# Fitting a nanobody to the TNase-like domain of TUDOR 1

A lone cysteine sits among the strands of this TNase-like domain from Arabidopsis thaliana Ribonuclease TUDOR 1, the target for a nanobody. All structures here are modeled, so read every effect on binding as a prediction rather than a measurement.

Target sequence: RRIPAVVEYVLSGHRFKLYIPKITCSIAFSFSGVRCPGRGEPYSEEAISVMRRRIMQRDVEIEVETVDRTGTFLGSMWESRTNVATVLLEAGLAKMQTSFGADRIAEAHLLEQAERSAKNQKLKIWEN

Starting nanobody: QWQLVESGGGLVQAGGSLRLSCTASGFTFSKHQMAWYRQTAGNEREWVAFINVEGISLYAKSVKGRFTISRDNAKNTVYLQMNSLKPEDTAVYYCATMDSDGDIFLQFSYWGQGTPVTVSS

Structure prediction before any mutation:
Amino acid sequence: RRIPAVVEYVLSGHRFKLYIPKITCSIAFSFSGVRCPGRGEPYSEEAISVMRRRIMQRDVEIEVETVDRTGTFLGSMWESRTNVATVLLEAGLAKMQTSFGADRIAEAHLLEQAERSAKNQKLKIWEN
Amino acid sequence: QWQLVESGGGLVQAGGSLRLSCTASGFTFSKHQMAWYRQTAGNEREWVAFINVEGISLYAKSVKGRFTISRDNAKNTVYLQMNSLKPEDTAVYYCATMDSDGDIFLQFSYWGQGTPVTVSS
């Protein structure tokens, strides 16, 4: 179910280039239902920096939920058994997309708790 | 110059089978990953299956166990064997490939025209 991957590039807080040994190729990958600020928005570079420090050139595991029409694989990612989207959500560096459908996202309850914690503390994206 | 031509679609009863083909030209087929997508009216295209250059495959949850993607590099052709078809599989089916020449993002950039499949109940 979860498959090994190696993080080659962190392109945004929620978008990555991954090498997947099982299929012997690199893919574009994005979190399902979790988004960081876009290029030029506040906290975009901080989200990238956090993820680079956490996962760059490390072994991770992913679970693919689907592939979008551009060929980007959508799913979830774990590093050292931590769902890495929680790191961003707890820090106030990402938001959940409520329109995506929570039942399609692995560990959605855990992600919702992480986002709620950041909102309650008014961290970063939630500061106003 | 790059072309993908799907064929093999048609009308089939629920529980039946179809085999789709997609023949490629204008590029070195054996060096490109291939995928199948499908689209129903009013909806975005939905990924169905993926196959890498060595023939290793991944499937959408909705088709896993029923559909099989394969390739024949000598014929520049990717196939989708569709078994145990359901009315929900009714769609236009598209094959796709990606440009892998040094792009940081591997994205599916080229599409066929599609082959319609109708599964009657």

Numbering runs sequentially along each chain, without an antibody scheme. Each mutant is compared with the parent sequence, the best design so far. The starting nanobody has no reliable placement on the target.

## CDR2 and its neighboring loops

What is the binding consequence of Asn52Ser with Ser57Ala? Predicted binding is unaltered, and still poor. Both mutations shorten CDR2 side chains, but the nanobody finds no dependable pose, so there are no contacts to compare. Neither is kept.

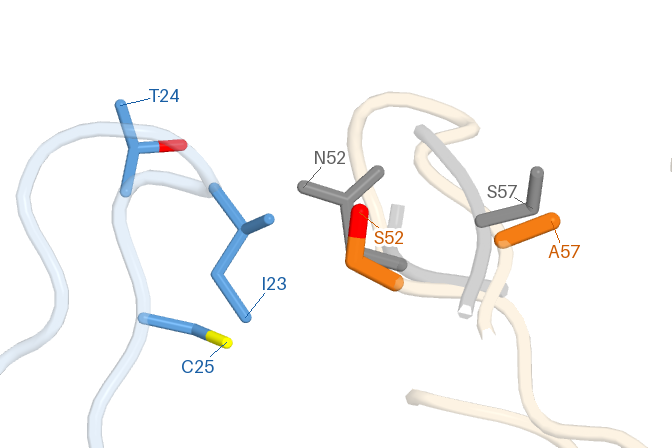
Asn52Ser and Ser57Ala, with old side chains in gray, new ones in orange, and target Ile23, Thr24 and Cys25 in blue. Throughout, dashed lines are the polar contacts of just the one model drawn; some don't hold up in repeat predictions, and the text doesn't count them.

After Glu54Lys and Ile56Gly, does the binder attach better? No, it is expected to do as poorly as before. Reversing a charge and removing a branched side chain leaves CDR2 without a settled place on the target, and the parent sequence stands.

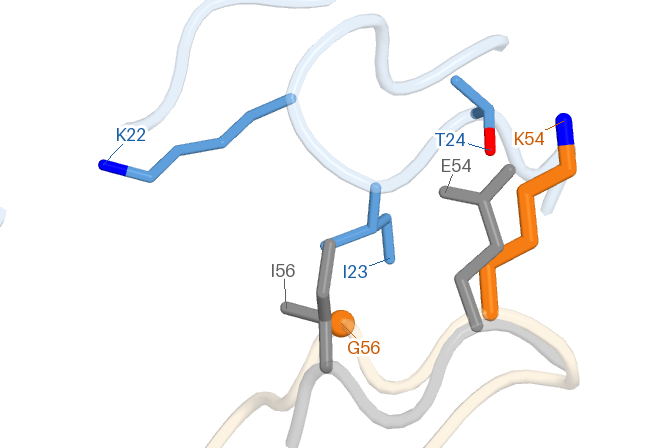
Ile56Gly and Glu54Lys, with target Lys22, Ile23 and Thr24.

Are Gln33Asn, Asn52Ser and Phe108Trp a good idea or a bad one? Neither, really: computed binding stays poor. The mutations reach all three CDRs, yet the placement remains uncertain, and they are set aside.

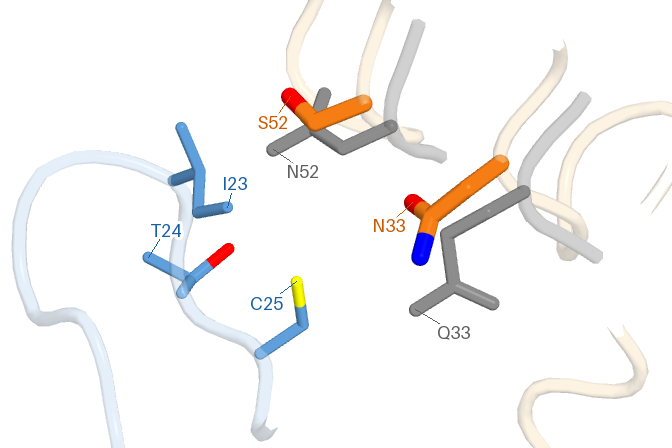
Asn52Ser and Gln33Asn, with target Ile23, Thr24 and Cys25.

## CDR3 and the target's strands

What do Phe105Ile and Gln107His do to binding? They leave it equally poor in the prediction. Trading an aromatic ring for a branched chain, and an amide for an imidazole, yields no trustworthy interface. The starting nanobody remains the parent sequence.

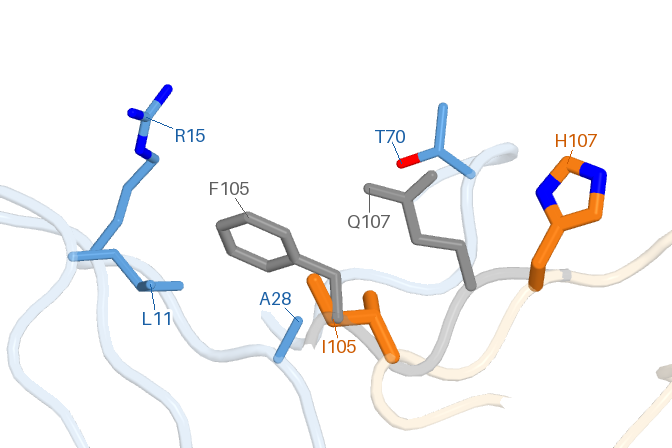
Phe105Ile and Gln107His, with target Leu11, Arg15, Ala28 and Thr70.

Does the binder attach better with Ile56Gly, Ser57Ala, Met98Lys and Ile104Pro? Yes, it is predicted to, and this mutant becomes the parent sequence. A credible pose appears, with binder Pro104 lying against the target strand at Ser26, Ile27 and Ala28. Binder Gly56 and Ala57 only graze target Ile23, as Lys98 does target Gly71.

Proline restricts the backbone and offers a compact nonpolar ring, so it may shape CDR3 to fit this strand. It makes the fullest contact of the four, but they arrive together and none can take sole credit.

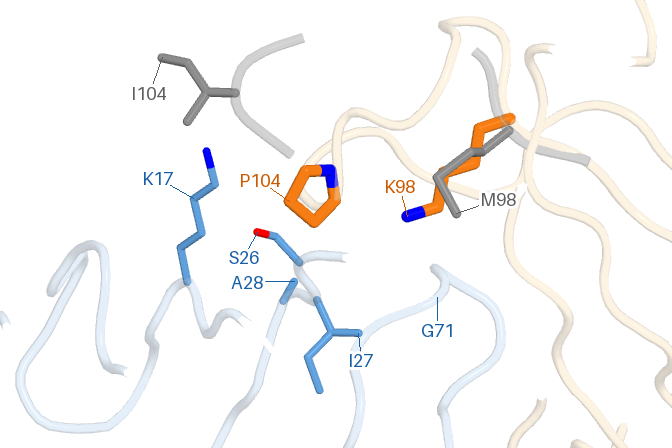
Ile104Pro and Met98Lys, with the old binder laid onto the new pose and target Lys17, Ser26, Ile27, Ala28 and Gly71 drawn.

## The target from Ile23 to Ala28

Is pairing Asn52Ser with Glu54Lys a good idea or a bad one? A good idea: predicted affinity rises sharply, and both are carried forward. Binder Ser52 keeps the asparagine's hydrogen bond to the backbone of target Ile23 and its packing against target Cys25. Binder Lys54 rests against target Thr24, where the glutamate makes a hydrogen bond.

The smaller serine may make the same bond with less crowding, while lysine offers a long nonpolar stem, though the contacts do not explain so large a gain. Both mutations appear in earlier mutants without benefit, which suggests that their value depends on the surrounding sequence.

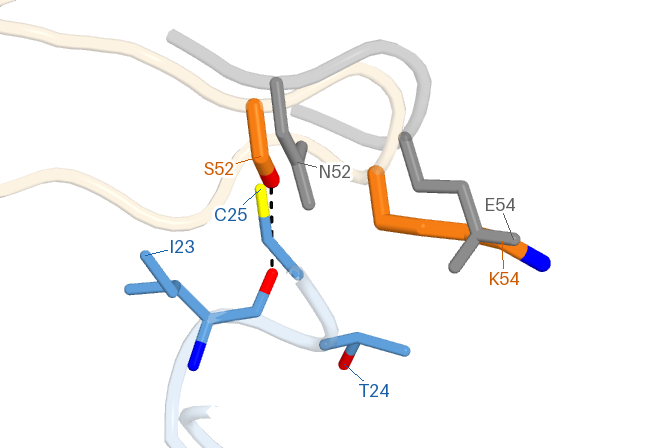
Asn52Ser and Glu54Lys, with target Ile23, Thr24 and Cys25.

How does binding respond to Pro104Asp with Gln107Val? It is greatly reduced in the model, and the mutant is dropped. In the parent sequence, Pro104 touches target Lys17, Ser26, Ile27 and Ala28. Aspartate gains a salt bridge to Lys17 but lets go of Ile27 and Ala28, while binder Val107 still meets target Thr70. Among other rearrangements, binder Lys54 leaves target Thr24. The charge pair seems a poor trade for proline's fit, although valine may share the blame.

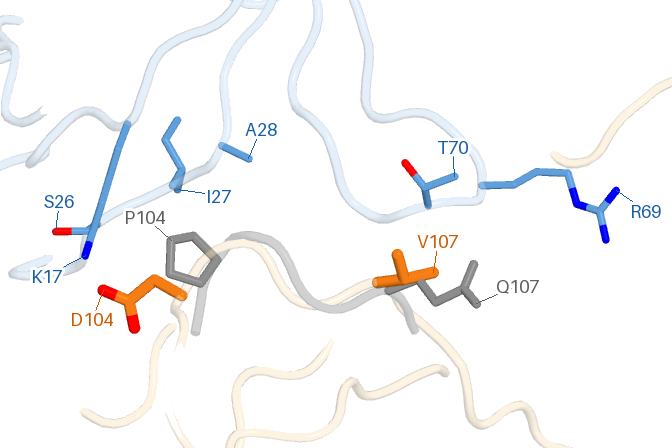
Pro104Asp and Gln107Val, with target Lys17, Ser26, Ile27, Ala28, Arg69 and Thr70.

Is attachment better after Gln33Asn, Ser52Asn, Pro104Asp and Leu106His? No, it is predicted to be weaker, so the parent sequence stays. Binder Asp104 only brushes target Lys17 and Ser26, His106 loses a faint contact with target Thr70, and Asn33 stays at the edge of target Cys25. Binder Asn52 keeps the bond to target Ile23 and adds one to Thr24, but leaves Cys25.

The pose shifts, bringing new backbone hydrogen bonds while binder Phe50 comes away from target Cys25 and Phe73. Extra polar bonds apparently fail to repay the lost packing.

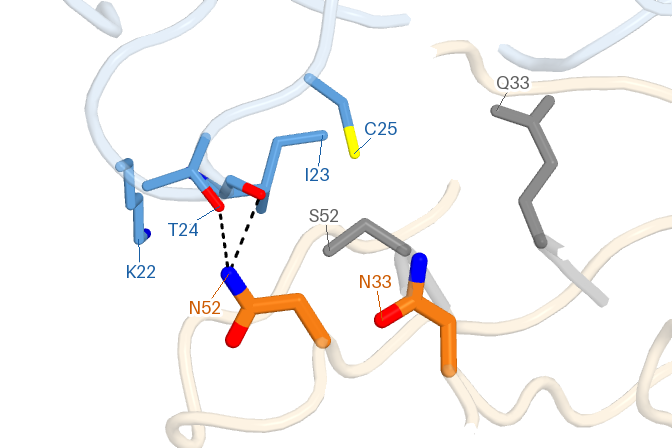
Ser52Asn and Gln33Asn, with target Lys22, Ile23, Thr24 and Cys25.

Lys54Asn with Pro104Thr: good or bad for binding? Bad; computed binding drops steeply, and neither is kept. Binder Asn54 replaces packing against target Thr24 with a hydrogen bond. Binder Thr104 holds target Lys17 and Ser26 but loses Ile27 and Ala28. Since neutral threonine gives up these contacts just as aspartate does, proline's shape is a plausible common factor, though the mutation at 54 may also cost something.

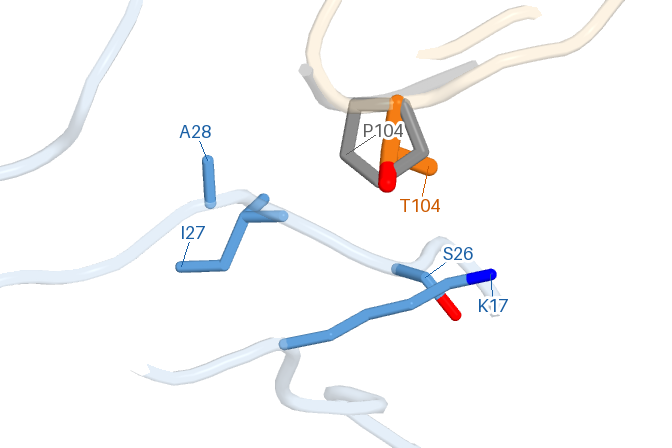
Pro104Thr, with target Lys17, Ser26, Ile27 and Ala28.

## The target's Thr70 loop and nearby strands

What follows for binding from Gln33Asn, Ser100Asp and Phe108Leu? Predicted binding is enhanced, and all three join the parent sequence. Binder Phe108 leans only on target Gly71, whereas Leu108 also packs against target Thr70 and forms a backbone-to-backbone hydrogen bond with it. The smaller side chain may let the main chains approach.

Binder Asn33 still just grazes target Cys25, and position 100 makes no lasting contact. Leucine is thus the likeliest contributor, though no mutant isolates it. The gain comes despite binder Arg45 nearing the similarly charged target Arg69.

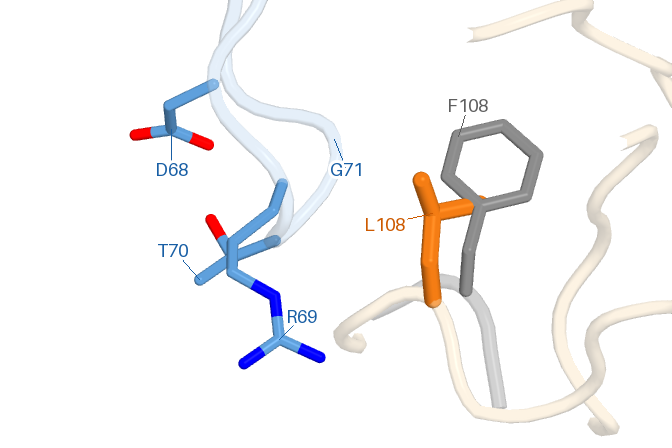
Phe108Leu, with target Asp68, Arg69, Thr70 and Gly71.

Does the binder hold on better with Leu58Tyr, Pro104Gln, Phe105Asp and Leu108Arg? No, it is expected to attach far less well, and the mutant is discarded. No reliable pose survives. In the parent sequence, Leu58 covers target Ile23 and Phe73, and Phe105 lies against target Leu11, Lys17 and Ala28, while Pro104 and Leu108 hold the strand and loop. Making all four more polar probably dismantles the hydrophobic contact surface, but their individual costs cannot be separated.

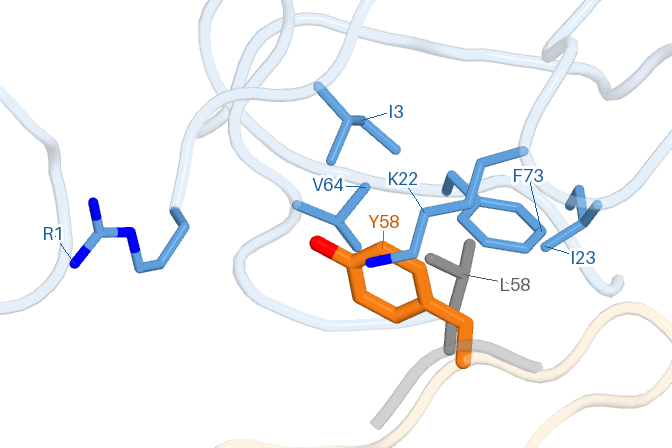
Leu58Tyr, with target Arg1, Ile3, Lys22, Ile23, Val64 and Phe73.

## The rim of the interface

Are Gly102Asp and Leu106Ala a good move or a bad one? A mildly good one: predicted affinity rises slightly, and both are retained. Binder position 102 has no stable contact before or after, and Ala106 skims target Thr70 as leucine does. Binder Arg45 moves away from target Arg69, which might ease repulsion, but the mutated residues' own contacts do not explain the gain.

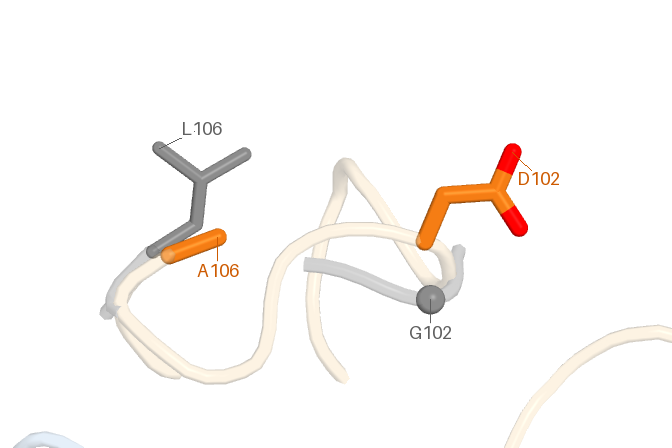
Leu106Ala and Gly102Asp, with no target residue near enough to draw.

What is the effect of Val53Ser with Ala106Gln? Modeled binding is essentially unaltered, and the parent sequence is kept. Neither valine nor serine at binder position 53 steadily engages the target, and Gln106 touches target Thr70 as lightly as alanine does. Both positions seem to tolerate a polar side chain.

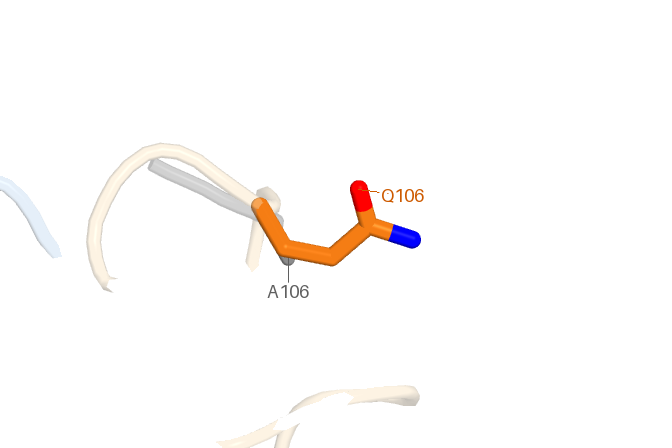
Ala106Gln, with no target residue near enough to draw.

After Asp99Ser and Ser109Ala, does the binder attach better? No, the prediction is about as before, so neither is adopted. Neither position makes a lasting target contact in either form. Elsewhere, binder Lys98 settles against target Gly71 and Leu108 against target Arg69, while binder Gln107 leaves target Thr70 and Arg45 again approaches target Arg69. These small exchanges may cancel.

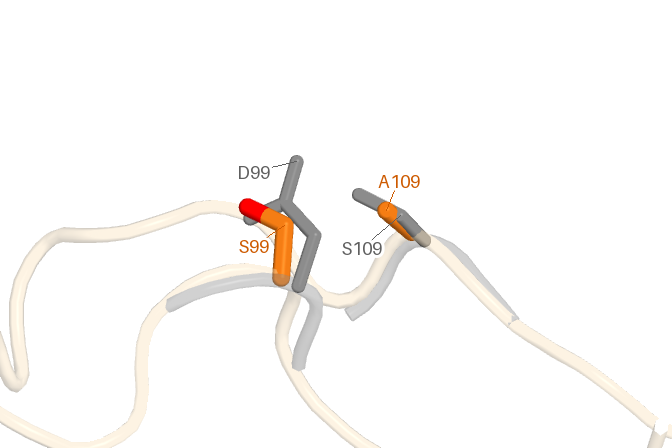
Asp99Ser and Ser109Ala, with no target residue near enough to draw.

Asn33Leu with Lys98His: good idea or bad? A bad idea; expected binding drops, and the parent sequence stands. Binder position 33 loses its light touch on target Cys25, and position 98 its touch on target Thr70 and Gly71. Binder Trp111 gains packing against target Arg69, but binder Tyr37, Pro104 and Gln107 lose theirs against target Asp68, Ala28 and Thr70, respectively. Residues with little direct contact may therefore help position those with more.

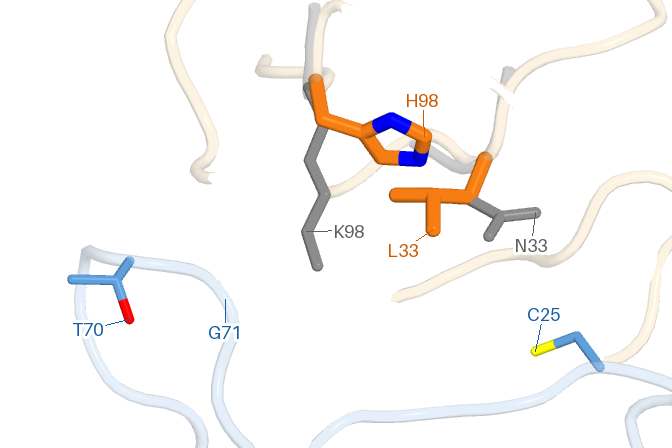
Lys98His and Asn33Leu, with target Cys25, Thr70 and Gly71.

## The nonpolar contacts of CDR2 and CDR3

What becomes of binding with Leu58Asp and Pro104Phe? It is predicted to be greatly reduced, and the mutant is rejected. The pose becomes uncertain, so the contacts of binder Leu58 with target Ile23 and Phe73, and of Pro104 with the strands, have no dependable replacement. Aspartate would bring a charge to a nonpolar patch, while phenylalanine adds bulk and releases proline's backbone constraint. Either or both could be responsible.

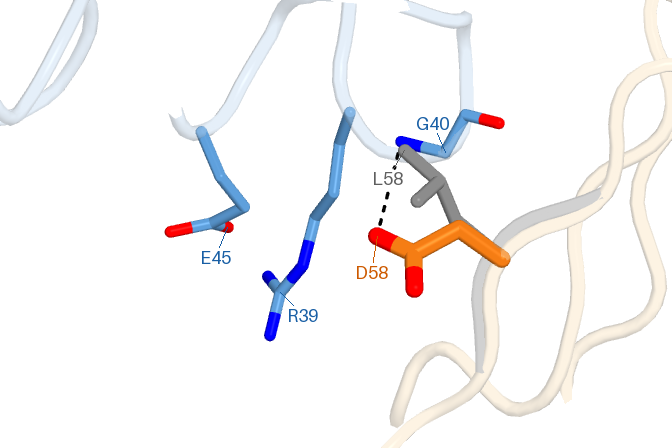
Leu58Asp, with the old binder laid onto the new pose and target Arg39, Gly40 and Glu45 drawn.

## The whole interface

The best design carries Gln33Asn, Asn52Ser, Glu54Lys, Ile56Gly, Ser57Ala, Met98Lys, Ser100Asp, Gly102Asp, Ile104Pro, Leu106Ala and Phe108Leu. Its interface is confidently modeled, and its predicted binding is far better than that of the starting nanobody.

Final sequence: QWQLVESGGGLVQAGGSLRLSCTASGFTFSKHNMAWYRQTAGNEREWVAFISVKGGALYAKSVKGRFTISRDNAKNTVYLQMNSLKPEDTAVYYCATKDDDDDPFAQLSYWGQGTPVTVSS

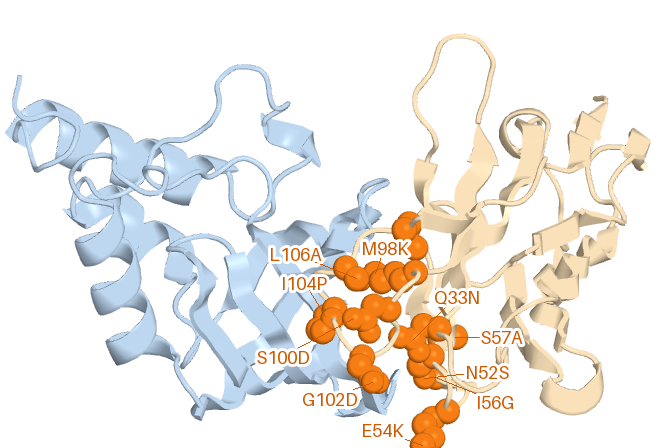
The final complex, with the target in pale blue, the binder in pale orange and side chains that differ from the start as orange spheres.

What does this target want from a binder? The predictions favor close nonpolar packing, supported by hydrogen bonds to the target's backbone. In CDR3, that means proline at 104 against target Lys17 and Ser26 to Ala28, with phenylalanine at 105 over target Leu11, Phe16, Lys17 and Ala28. Leucine at 108 suits the target's Thr70 loop.

In CDR2, they favor a small hydrogen-bonding serine at 52 with lysine at 54, while hydrophobic Phe50 and Leu58 cover target Ile23 and Phe73. The framework also takes part, though no mutant tests it: binder Tyr37 bonds to the backbone of target Asp68, Trp47 lies on target Val64, Thr66 and Val67, and Lys61 pairs with target Glu63.

Binder positions 53, 99, 106 and 109 appear tolerant. The predictions argue against putting charge into the nonpolar contacts, trading packing for extra polar bonds, or pairing Leu33 with His98. Most consistently, they favor keeping Pro104: every mutant that replaces it fares worse, although each carries other mutations too.